The binder covered a mostly helical surface of holo-[acyl-carrier-protein] synthase from the Parcubacteria group, where exposed leucines and phenylalanines lay among charged side chains and beside loops. All structures and binding outcomes described here were computed, and none was measured.

Target sequence: MNSVRKNIGFDLVEIARFKKLGKNAPFFKKVFTERERLYCFLYKNPFPHLAGIFAAKEAAAKALGVNKFPFAAIEVRHAPSGKPELWLGGKRIKRVAVSISHTDTAAGAVVIVNGR

Starting minibinder, 94 residues: MEELEELYDRMQEARDELVKSGKISDSFEDGDPGDILIGQAILVIKVFKKEPKAKKHKKELKKLAKELKKNKNNEEVMEKIDDQLLKIFRAVMQ

This is the structural model for those sequences.
């Protein structure tokens, strides 16, 4: 077994932060890709999903050790099974595992980077 | 984001109509990924019923949703539905 140094990122976000849809329109375009926004707004309640994706982007930054990156540069997609994935520059980041969960009030995400 | 807020409102109206008519369950989002995609497909077809820019993609989406109902774990069909949903929104949001 190669020596594996796992980097872990975690983030927890209040869902209420995203409920101001109309007032936060510029924010959503800055943070979320077109694909991410469409994914979330297909749901009856988009806000847990918006918060979960946001938490996943924050967790990814922590896990990858990136102090600064545009939020839209990392894209969260979902496999047909529903499993979240991270994409950068149109390519899936295969060495990353992502998990997202939410309650009625908060969303959280964990990102694990394998081999670093 | 006024366009996305308007789309969301149209989505909610269509959802309410489809639930009232029994065409989708109010809880379809609690199901497995296949159930969710079938419900979302039906919803999007309703929202863009009179939209000529979406006509081709709606026709394909209807076909794919029927196929997914036959085997709700068909990942190839699920992926194609996701592709069509994105194509519809891109076609109408230009």
């Amino acid at each position: 077994m190669n020596s594996v140094r796992k980097n872990i990122g975690f983030d927890l976000v209040e869902i209420a932060r995203f409920k101001k849809l109309g007032k936060n329109a510029p924010f959503f375009k800055k943070v979320f890709t077109e694909r991410e926004r469409l994914y979330c707004f297909l749901y009856k309640n988009p806000f847990p999903h918006l918060a979960g994706i946001f938490a996943a982007k924050e967790a990814a930054a922590k896990a990858l050790g990136v102090n600064k990156f545009p939020f839209a540069a990392i894209e969260v997609r979902h496999a047909p099974s529903g499993k979240p994935e991270l994409w950068l520059g149109g390519k899936r980041i295969k060495r990353v595992a992502v998990s997202i969960s939410h309650t009625d009030t908060a969303a959280g995400a964990v990102v694990i980077v394998n081999g670093r | 984001m006024e366009e996305l807020e308007e789309l969301y409102d149209r989505m909610q109206e269509a959802r309410d109509e489809l639930v009232k008519s029994g065409k989708i369950s109010d809880s379809f989002e609690d199901g497995d990924p296949g159930d969710i995609l079938i419900g979302q497909a039906i919803l999007v077809i309703k929202v863009f019923k009179k939209e000529p820019k979406a006509k081709k993609h709606k026709k394909e989406l209807k076909k794919l949703a029927k196929e997914l109902k036959k085997n709700k774990n068909n990942e190839e069909v699920m992926e194609k539905i996701d592709d069509q949903l994105l194509k519809i929104f891109r076609a109408v949001m230009q």

Binder helix 1 ran across target L21, F41 and L42 toward the loop carrying Y43 and K44. Helix 2 also met target L42, and helix 4 lay along target E34, R35, L38 and P80. Each mutant was compared with the reference, meaning the best design up to that point.

## Mutant 1: M1Q/F89Y

Binder M1, at the N-terminus, rested on target A25 and F28, while F89 in helix 4 lay against target L38 and L42. The mutant's predicted affinity came out ahead of the starting design's, and it became the reference.

Q1 made no lasting contact, and Y89 lay against target E34 and L38. Binder E3 gained a salt bridge to target K29, L4 reached target F28 and L7 reached target F41, while I36 left target Y43. A hydroxyl may suit the polar edge of this patch, but neither change was tested alone.

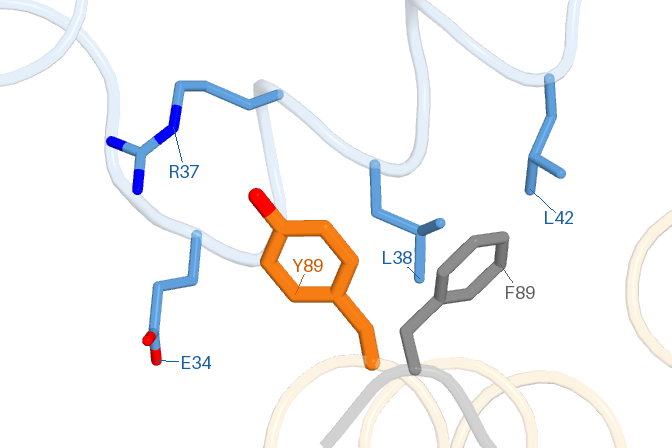
F89Y beside target E34, R37, L38 and L42, with the old side chain gray, the new one orange and target residues blue. Each close-up shows one of several predicted models, with close polar atoms joined by dashes; the discussion ignores those that don't recur across predictions.

## Mutant 2: D26R/E29D

In the binder loop after helix 1, D26 formed a salt bridge with target K44. Binder E29 touched target Y43 and K44 and hydrogen-bonded to the K44 backbone. Against the target, the mutant was predicted to perform on par with the reference, which stayed in place.

D29 kept the backbone bond and the contact with target Y43, while R26 put a positive charge near target K44. The salt bridge was therefore probably dispensable.

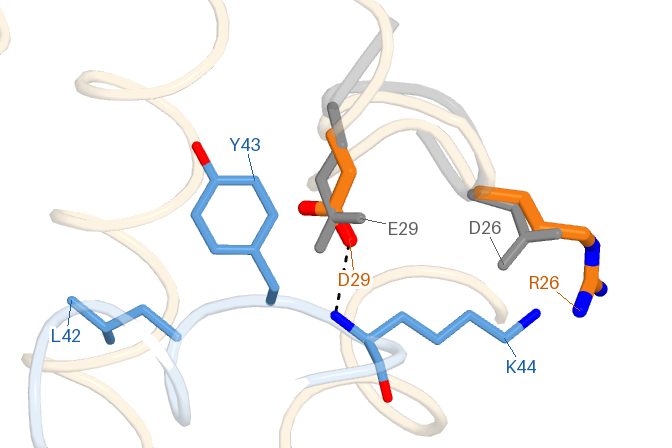
D26R/E29D with target L42, Y43 and K44.

## Mutant 3: E5D

Binder E5, in helix 1, sat against target L21 and G22. Shortening it seemed to hurt predicted binding, and the change was dropped.

D5 hydrogen-bonded to the backbone of target G22 but lost the packing. Since the charge was unchanged, glutamate's extra methylene probably mattered for reaching target L21.

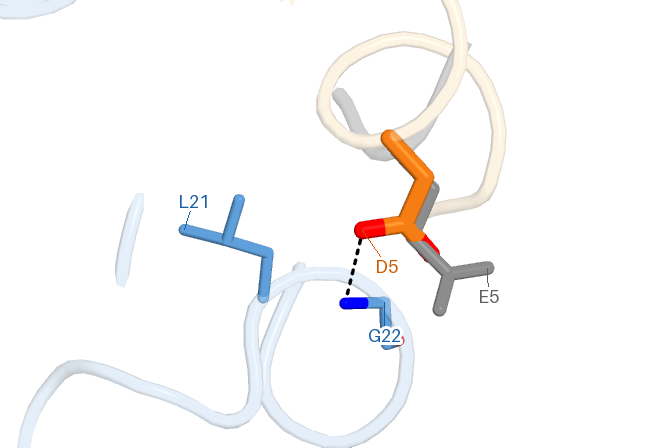
E5D with target L21 and G22.

## Mutant 4: R15E

Binder R15, in helix 1, hydrogen-bonded to the backbone of target L42 and lay along target K44. The mutant's computed affinity fell far behind that of the reference.

No reliable bound arrangement emerged. Glutamate cannot donate a hydrogen bond to a backbone carbonyl as arginine can, which may explain the loss despite the nearby target lysine.

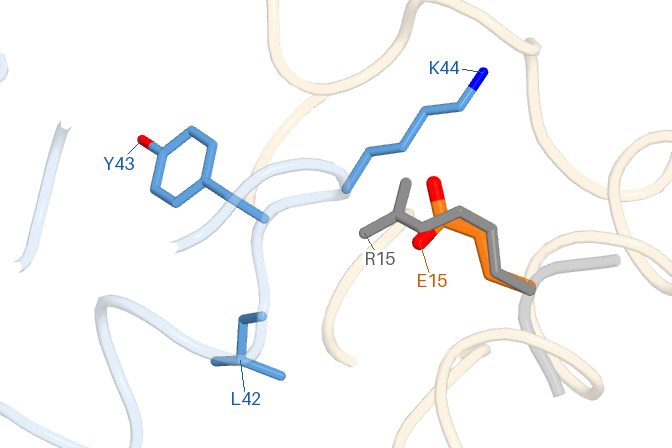
R15E laid onto the earlier design's pose, with target L42, Y43 and K44.

## Mutant 5: E3Y/E75K

Binder E3 in helix 1 paired with target K29, and E75 in helix 4 touched target P80. In the prediction, this mutant performed far worse than the reference.

The binder could not be placed with confidence. Removing acidic side chains may be unfavorable against this lysine-rich surface, though the share of each change was unknown.

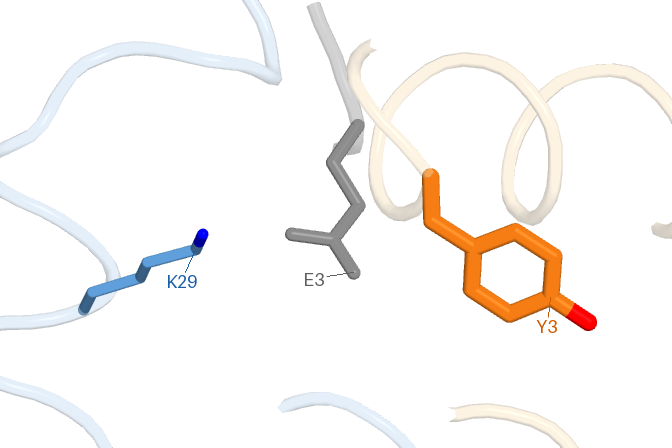
E3Y with target K29.

## Mutant 6: R15G

This change removed the binder side chain that bonded to the target L42 backbone and leaned on K44. It seemed to hurt modelled binding severely.

G15 only grazed target K44, and the salt bridges from binder E3 to target K29 and binder D26 to target K44 disappeared. A large loss without any added negative charge suggested that arginine's own contacts mattered. Glycine may also have loosened helix 1.

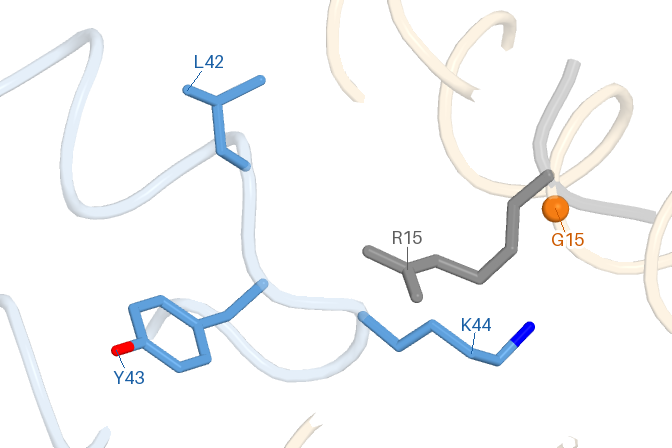
R15G with target L42, Y43 and K44.

## Mutant 7: Y8M/E29I

Binder Y8, in helix 1, nestled among target L21, F41, P46 and F47, while binder E29 held the target loop at Y43 and K44. Set against the reference, expected affinity came out far behind.

There was no trustworthy pose to inspect. Methionine lacks tyrosine's flat ring and isoleucine's side chain cannot hydrogen-bond, so either change could have been responsible.

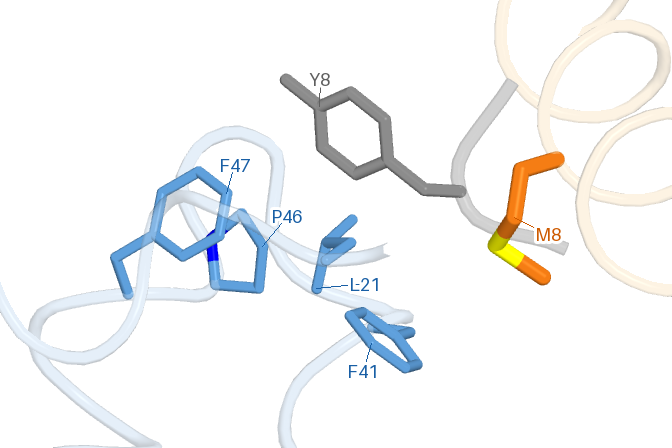
Y8M laid onto the earlier design's pose, with target L21, F41, P46 and F47.

## Mutant 8: L4V/R15V

In binder helix 1, L4 contacted target F28 and R37, and R15 bonded to the target L42 backbone. The mutant was predicted to perform far worse than the reference.

Its position on the target was uncertain. Valine is shorter than either original residue and less favorable in a helix, so both reach and helix stability may have suffered.

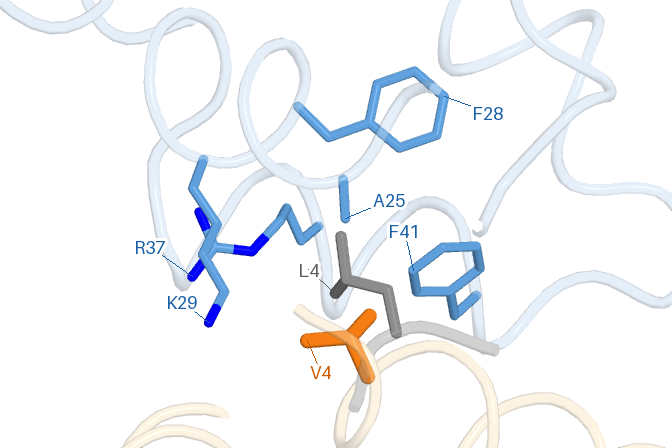
L4V laid onto the earlier design's pose, with target A25, F28, K29, R37 and F41.

## Mutant 9: L4I/Q40L

Binder L4 lay against target F28 and R37, and Q40 in helix 2 covered target L42. Together, the changes appeared to do great harm to computed binding.

No dependable complex was obtained. Isoleucine's branching may have fitted poorly, or glutamine's amide may have been needed, and this pair could not separate those possibilities.

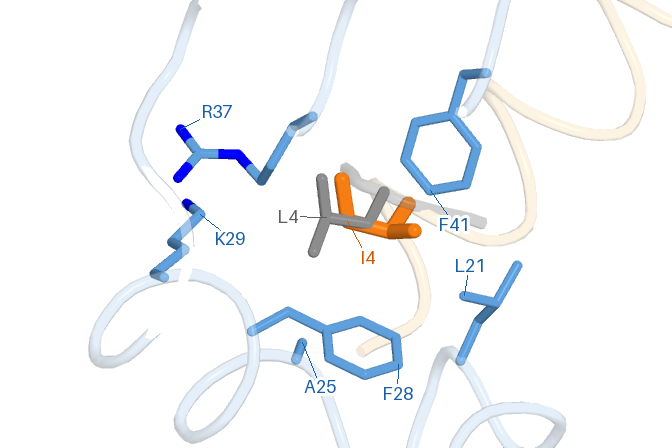
L4I laid onto the earlier design's pose, with target L21, A25, F28, K29, R37 and F41.

## Mutant 10: Q40S

Here binder Q40, resting on target L42, was changed alone. Predicted affinity came out far behind the reference.

The pose again remained unresolved. Serine is polar too, but was probably too short to cover target L42.

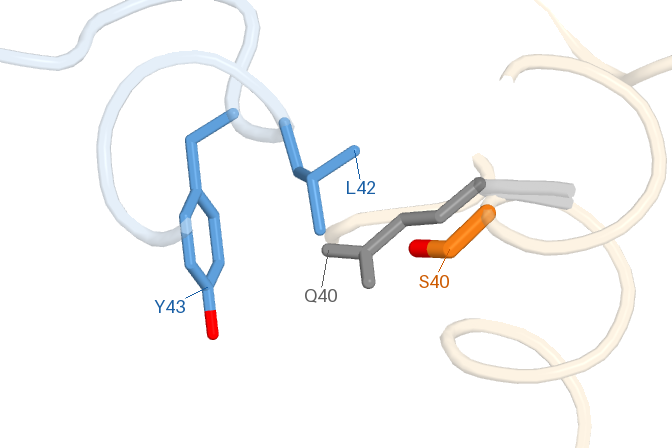
Q40S with target L42 and Y43.

## Mutant 11: R15L/L86F

Binder R15 engaged the target L42 backbone and K44, while L86 in helix 4 touched target R35. Against the target, the modelled mutant performed worse than the reference.

L15 still leaned on target K44 but lost the hydrogen bond, and F86 spread across target E34, R35 and L38. Binder E3 and D26 lost their salt bridges, and E5 left target L21. The setback was milder than with other R15 replacements, perhaps because leucine preserved some packing or because F86 compensated.

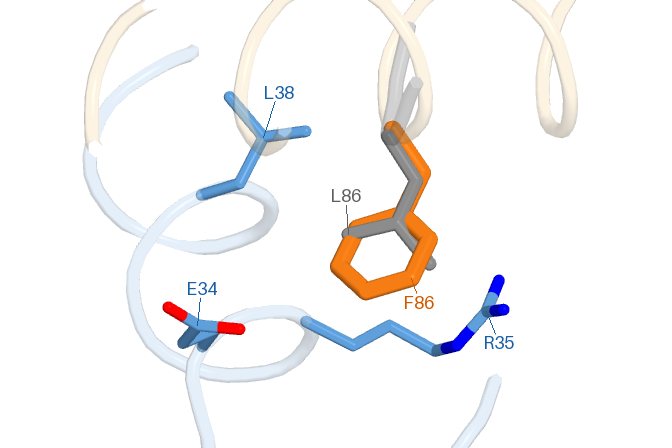
L86F with target E34, R35 and L38.

## Mutant 12: Q40I/E79F

Binder Q40 sat on target L42, and E79 in helix 4 sat on target P80. The changes seemed to weaken predicted binding greatly.

I40 still covered target L42, but F79 only brushed target A79 and P80. Binder E3, L4 and E5 lost target K29, F28 and L21, respectively. New contacts joined binder E5 to target K23, Y8 to the target K44 backbone and I36 to target Y43. Helix 1 had apparently shifted, though either change could have caused that.

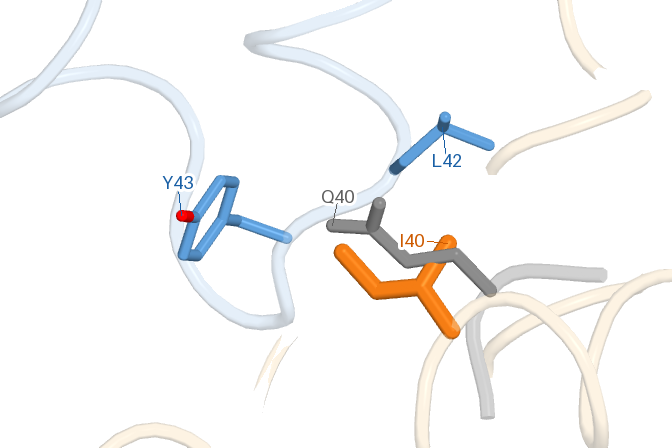
Q40I with target L42 and Y43.

## Mutant 13: D26N/E79N

Binder D26 paired with target K44, and binder E79 touched target P80. Computed affinity came out about even with the reference, so the changes were not kept.

N26 hydrogen-bonded to target K44, while N79 hardly reached target P80. As in mutant 2, a negative charge at binder position 26 looked optional, and the E79 contact appeared minor too.

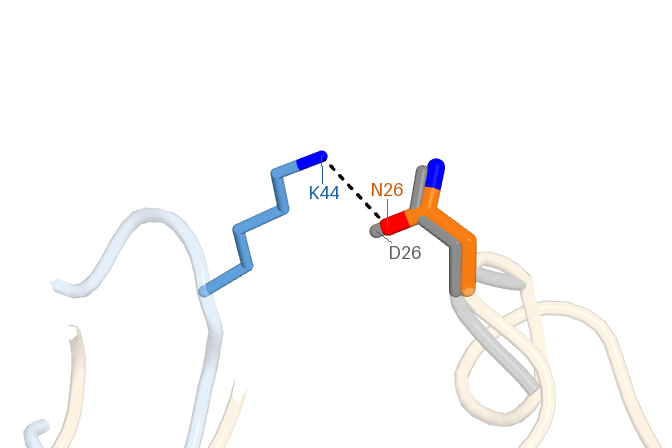
D26N with target K44.

## Mutant 14: L85M

Binder L85, in helix 4, made only glancing contact with target L38 and L42. The change seemed to help predicted binding, and this mutant replaced mutant 1 as the reference.

M85 settled against target L42. Its longer, unbranched side chain probably closed a gap that leucine could not span, while keeping the contact hydrophobic.

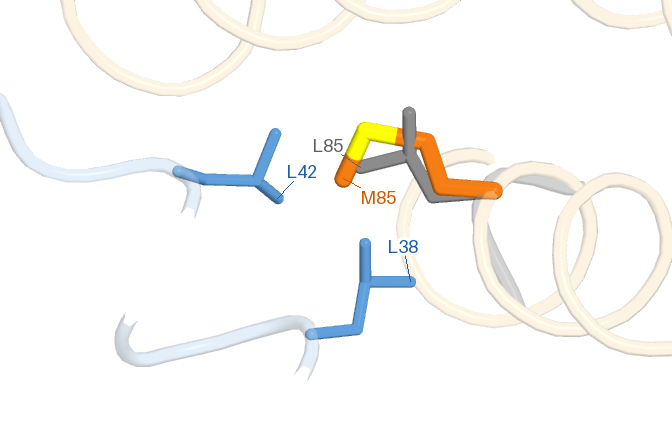
L85M with target L38 and L42.

## Mutant 15: Y8V

The ring of binder Y8 lay among target L21, F41, P46 and F47. The mutant was predicted to perform far worse than the new reference.

V8 retained target L21 and F41 but missed P46 and F47. Binder Q1 picked up target A25, whereas E2 lost target A25 and K29, and L4 lost target R37. This isolated change suggested that a small hydrophobic side chain could not fill the space the ring had occupied.

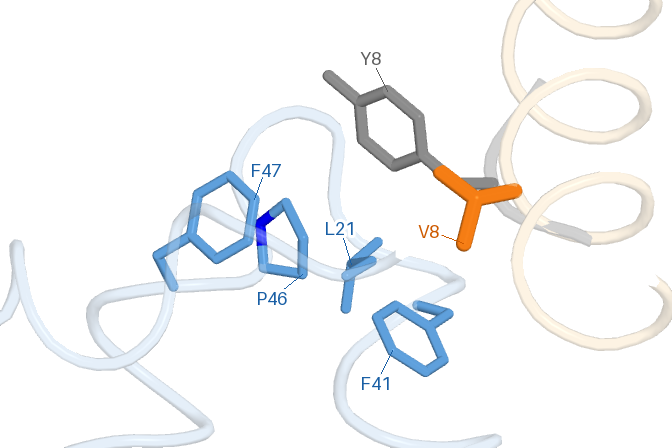
Y8V with target L21, F41, P46 and F47.

## Mutant 16: E2R/Y8E

Binder E2, just before helix 1, touched target A25 and paired with K29. Binder Y8 occupied the hydrophobic cluster around target F41. The mutant's modelled affinity came out behind the reference.

R2 found no stable partner. E8 touched target F41 and formed a salt bridge with target K23, but left the rest of the cluster. Binder L4 traded target K29 for F41, and E5 lost target L21 and its bond to the G22 backbone. The new salt bridge may have made this loss smaller than that of Y8V.

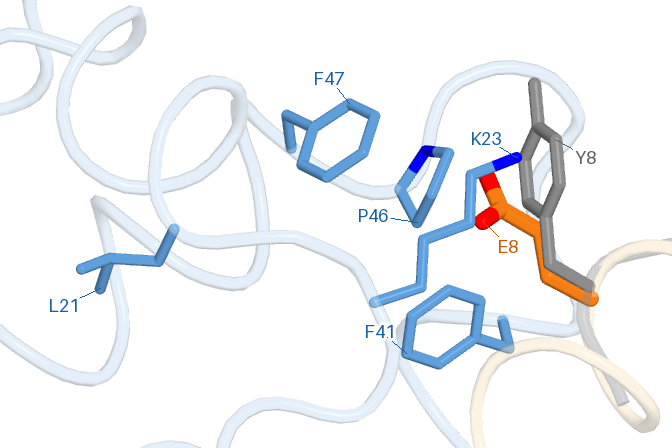
Y8E with target L21, K23, F41, P46 and F47.

## Mutant 17: L7Y/Y8N

Binder L7 and Y8, neighbors in helix 1, shared target F41, and Y8 also reached target L21, P46 and F47. The changes seemed to hurt expected binding badly.

Both new residues still touched target F41, and N8 hydrogen-bonded to target N24 and the K23 backbone. Binder E2 lost target A25 and K29, and E5 lost target L21. The polar bonds probably could not replace the ring's packing, although L7Y was not tested separately.

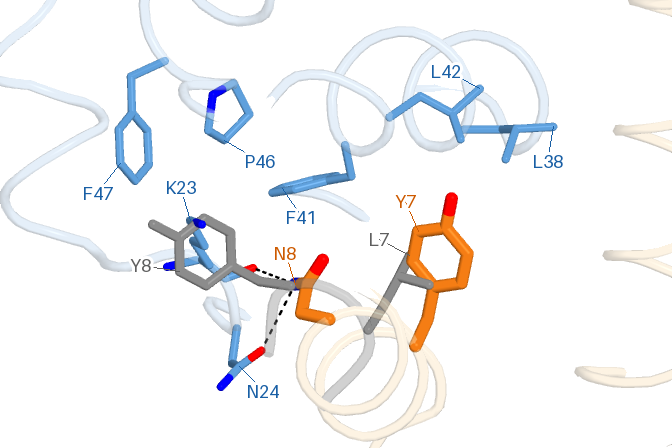
L7Y/Y8N with target K23, N24, L38, F41, L42, P46 and F47.

## The resulting design

The best design overall was mutant 14, carrying M1Q/L85M/F89Y. It was predicted to bind better than the start, with a confidently modelled interface.

Final sequence: QEELEELYDRMQEARDELVKSGKISDSFEDGDPGDILIGQAILVIKVFKKEPKAKKHKKELKKLAKELKKNKNNEEVMEKIDDQMLKIYRAVMQ

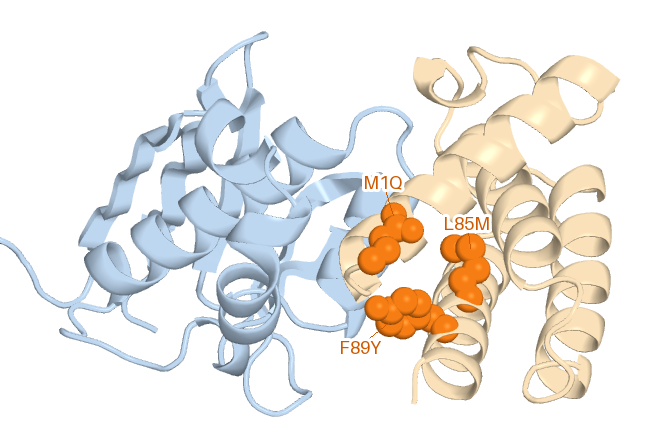
The whole final complex, with the target pale blue, the binder pale orange and the M1Q/L85M/F89Y side chains as orange spheres.

## What the predictions favored

The predictions favored close coverage of target F41 and L42 and the adjoining loop, with binder positions 8, 15 and 40 appearing to carry the interface. Position 8 did best with tyrosine's broad ring across target L21, F41, P46 and F47. Position 15 favored arginine, a long hydrogen-bond donor reaching the target L42 backbone, and position 40 favored glutamine against that same leucine.

Reach also seemed to count at binder position 5, where glutamate beat aspartate, and at 85, where methionine beat leucine. Binder Q1 and Y89 were supported only as a pair. The case for keeping binder E2, E3, L4 and a hydrogen-bonding residue at 29 likewise rested on combined changes, while position 26 appeared tolerant of either charge.

The predictions argued against shortening the central side chains or trading their packing for new polar contacts. Hydrophobic replacements at binder positions 8, 15 and 40 also appeared only in mutants predicted to bind less well, so this surface seemed to reward length, shape and backbone hydrogen bonding more than hydrophobicity alone.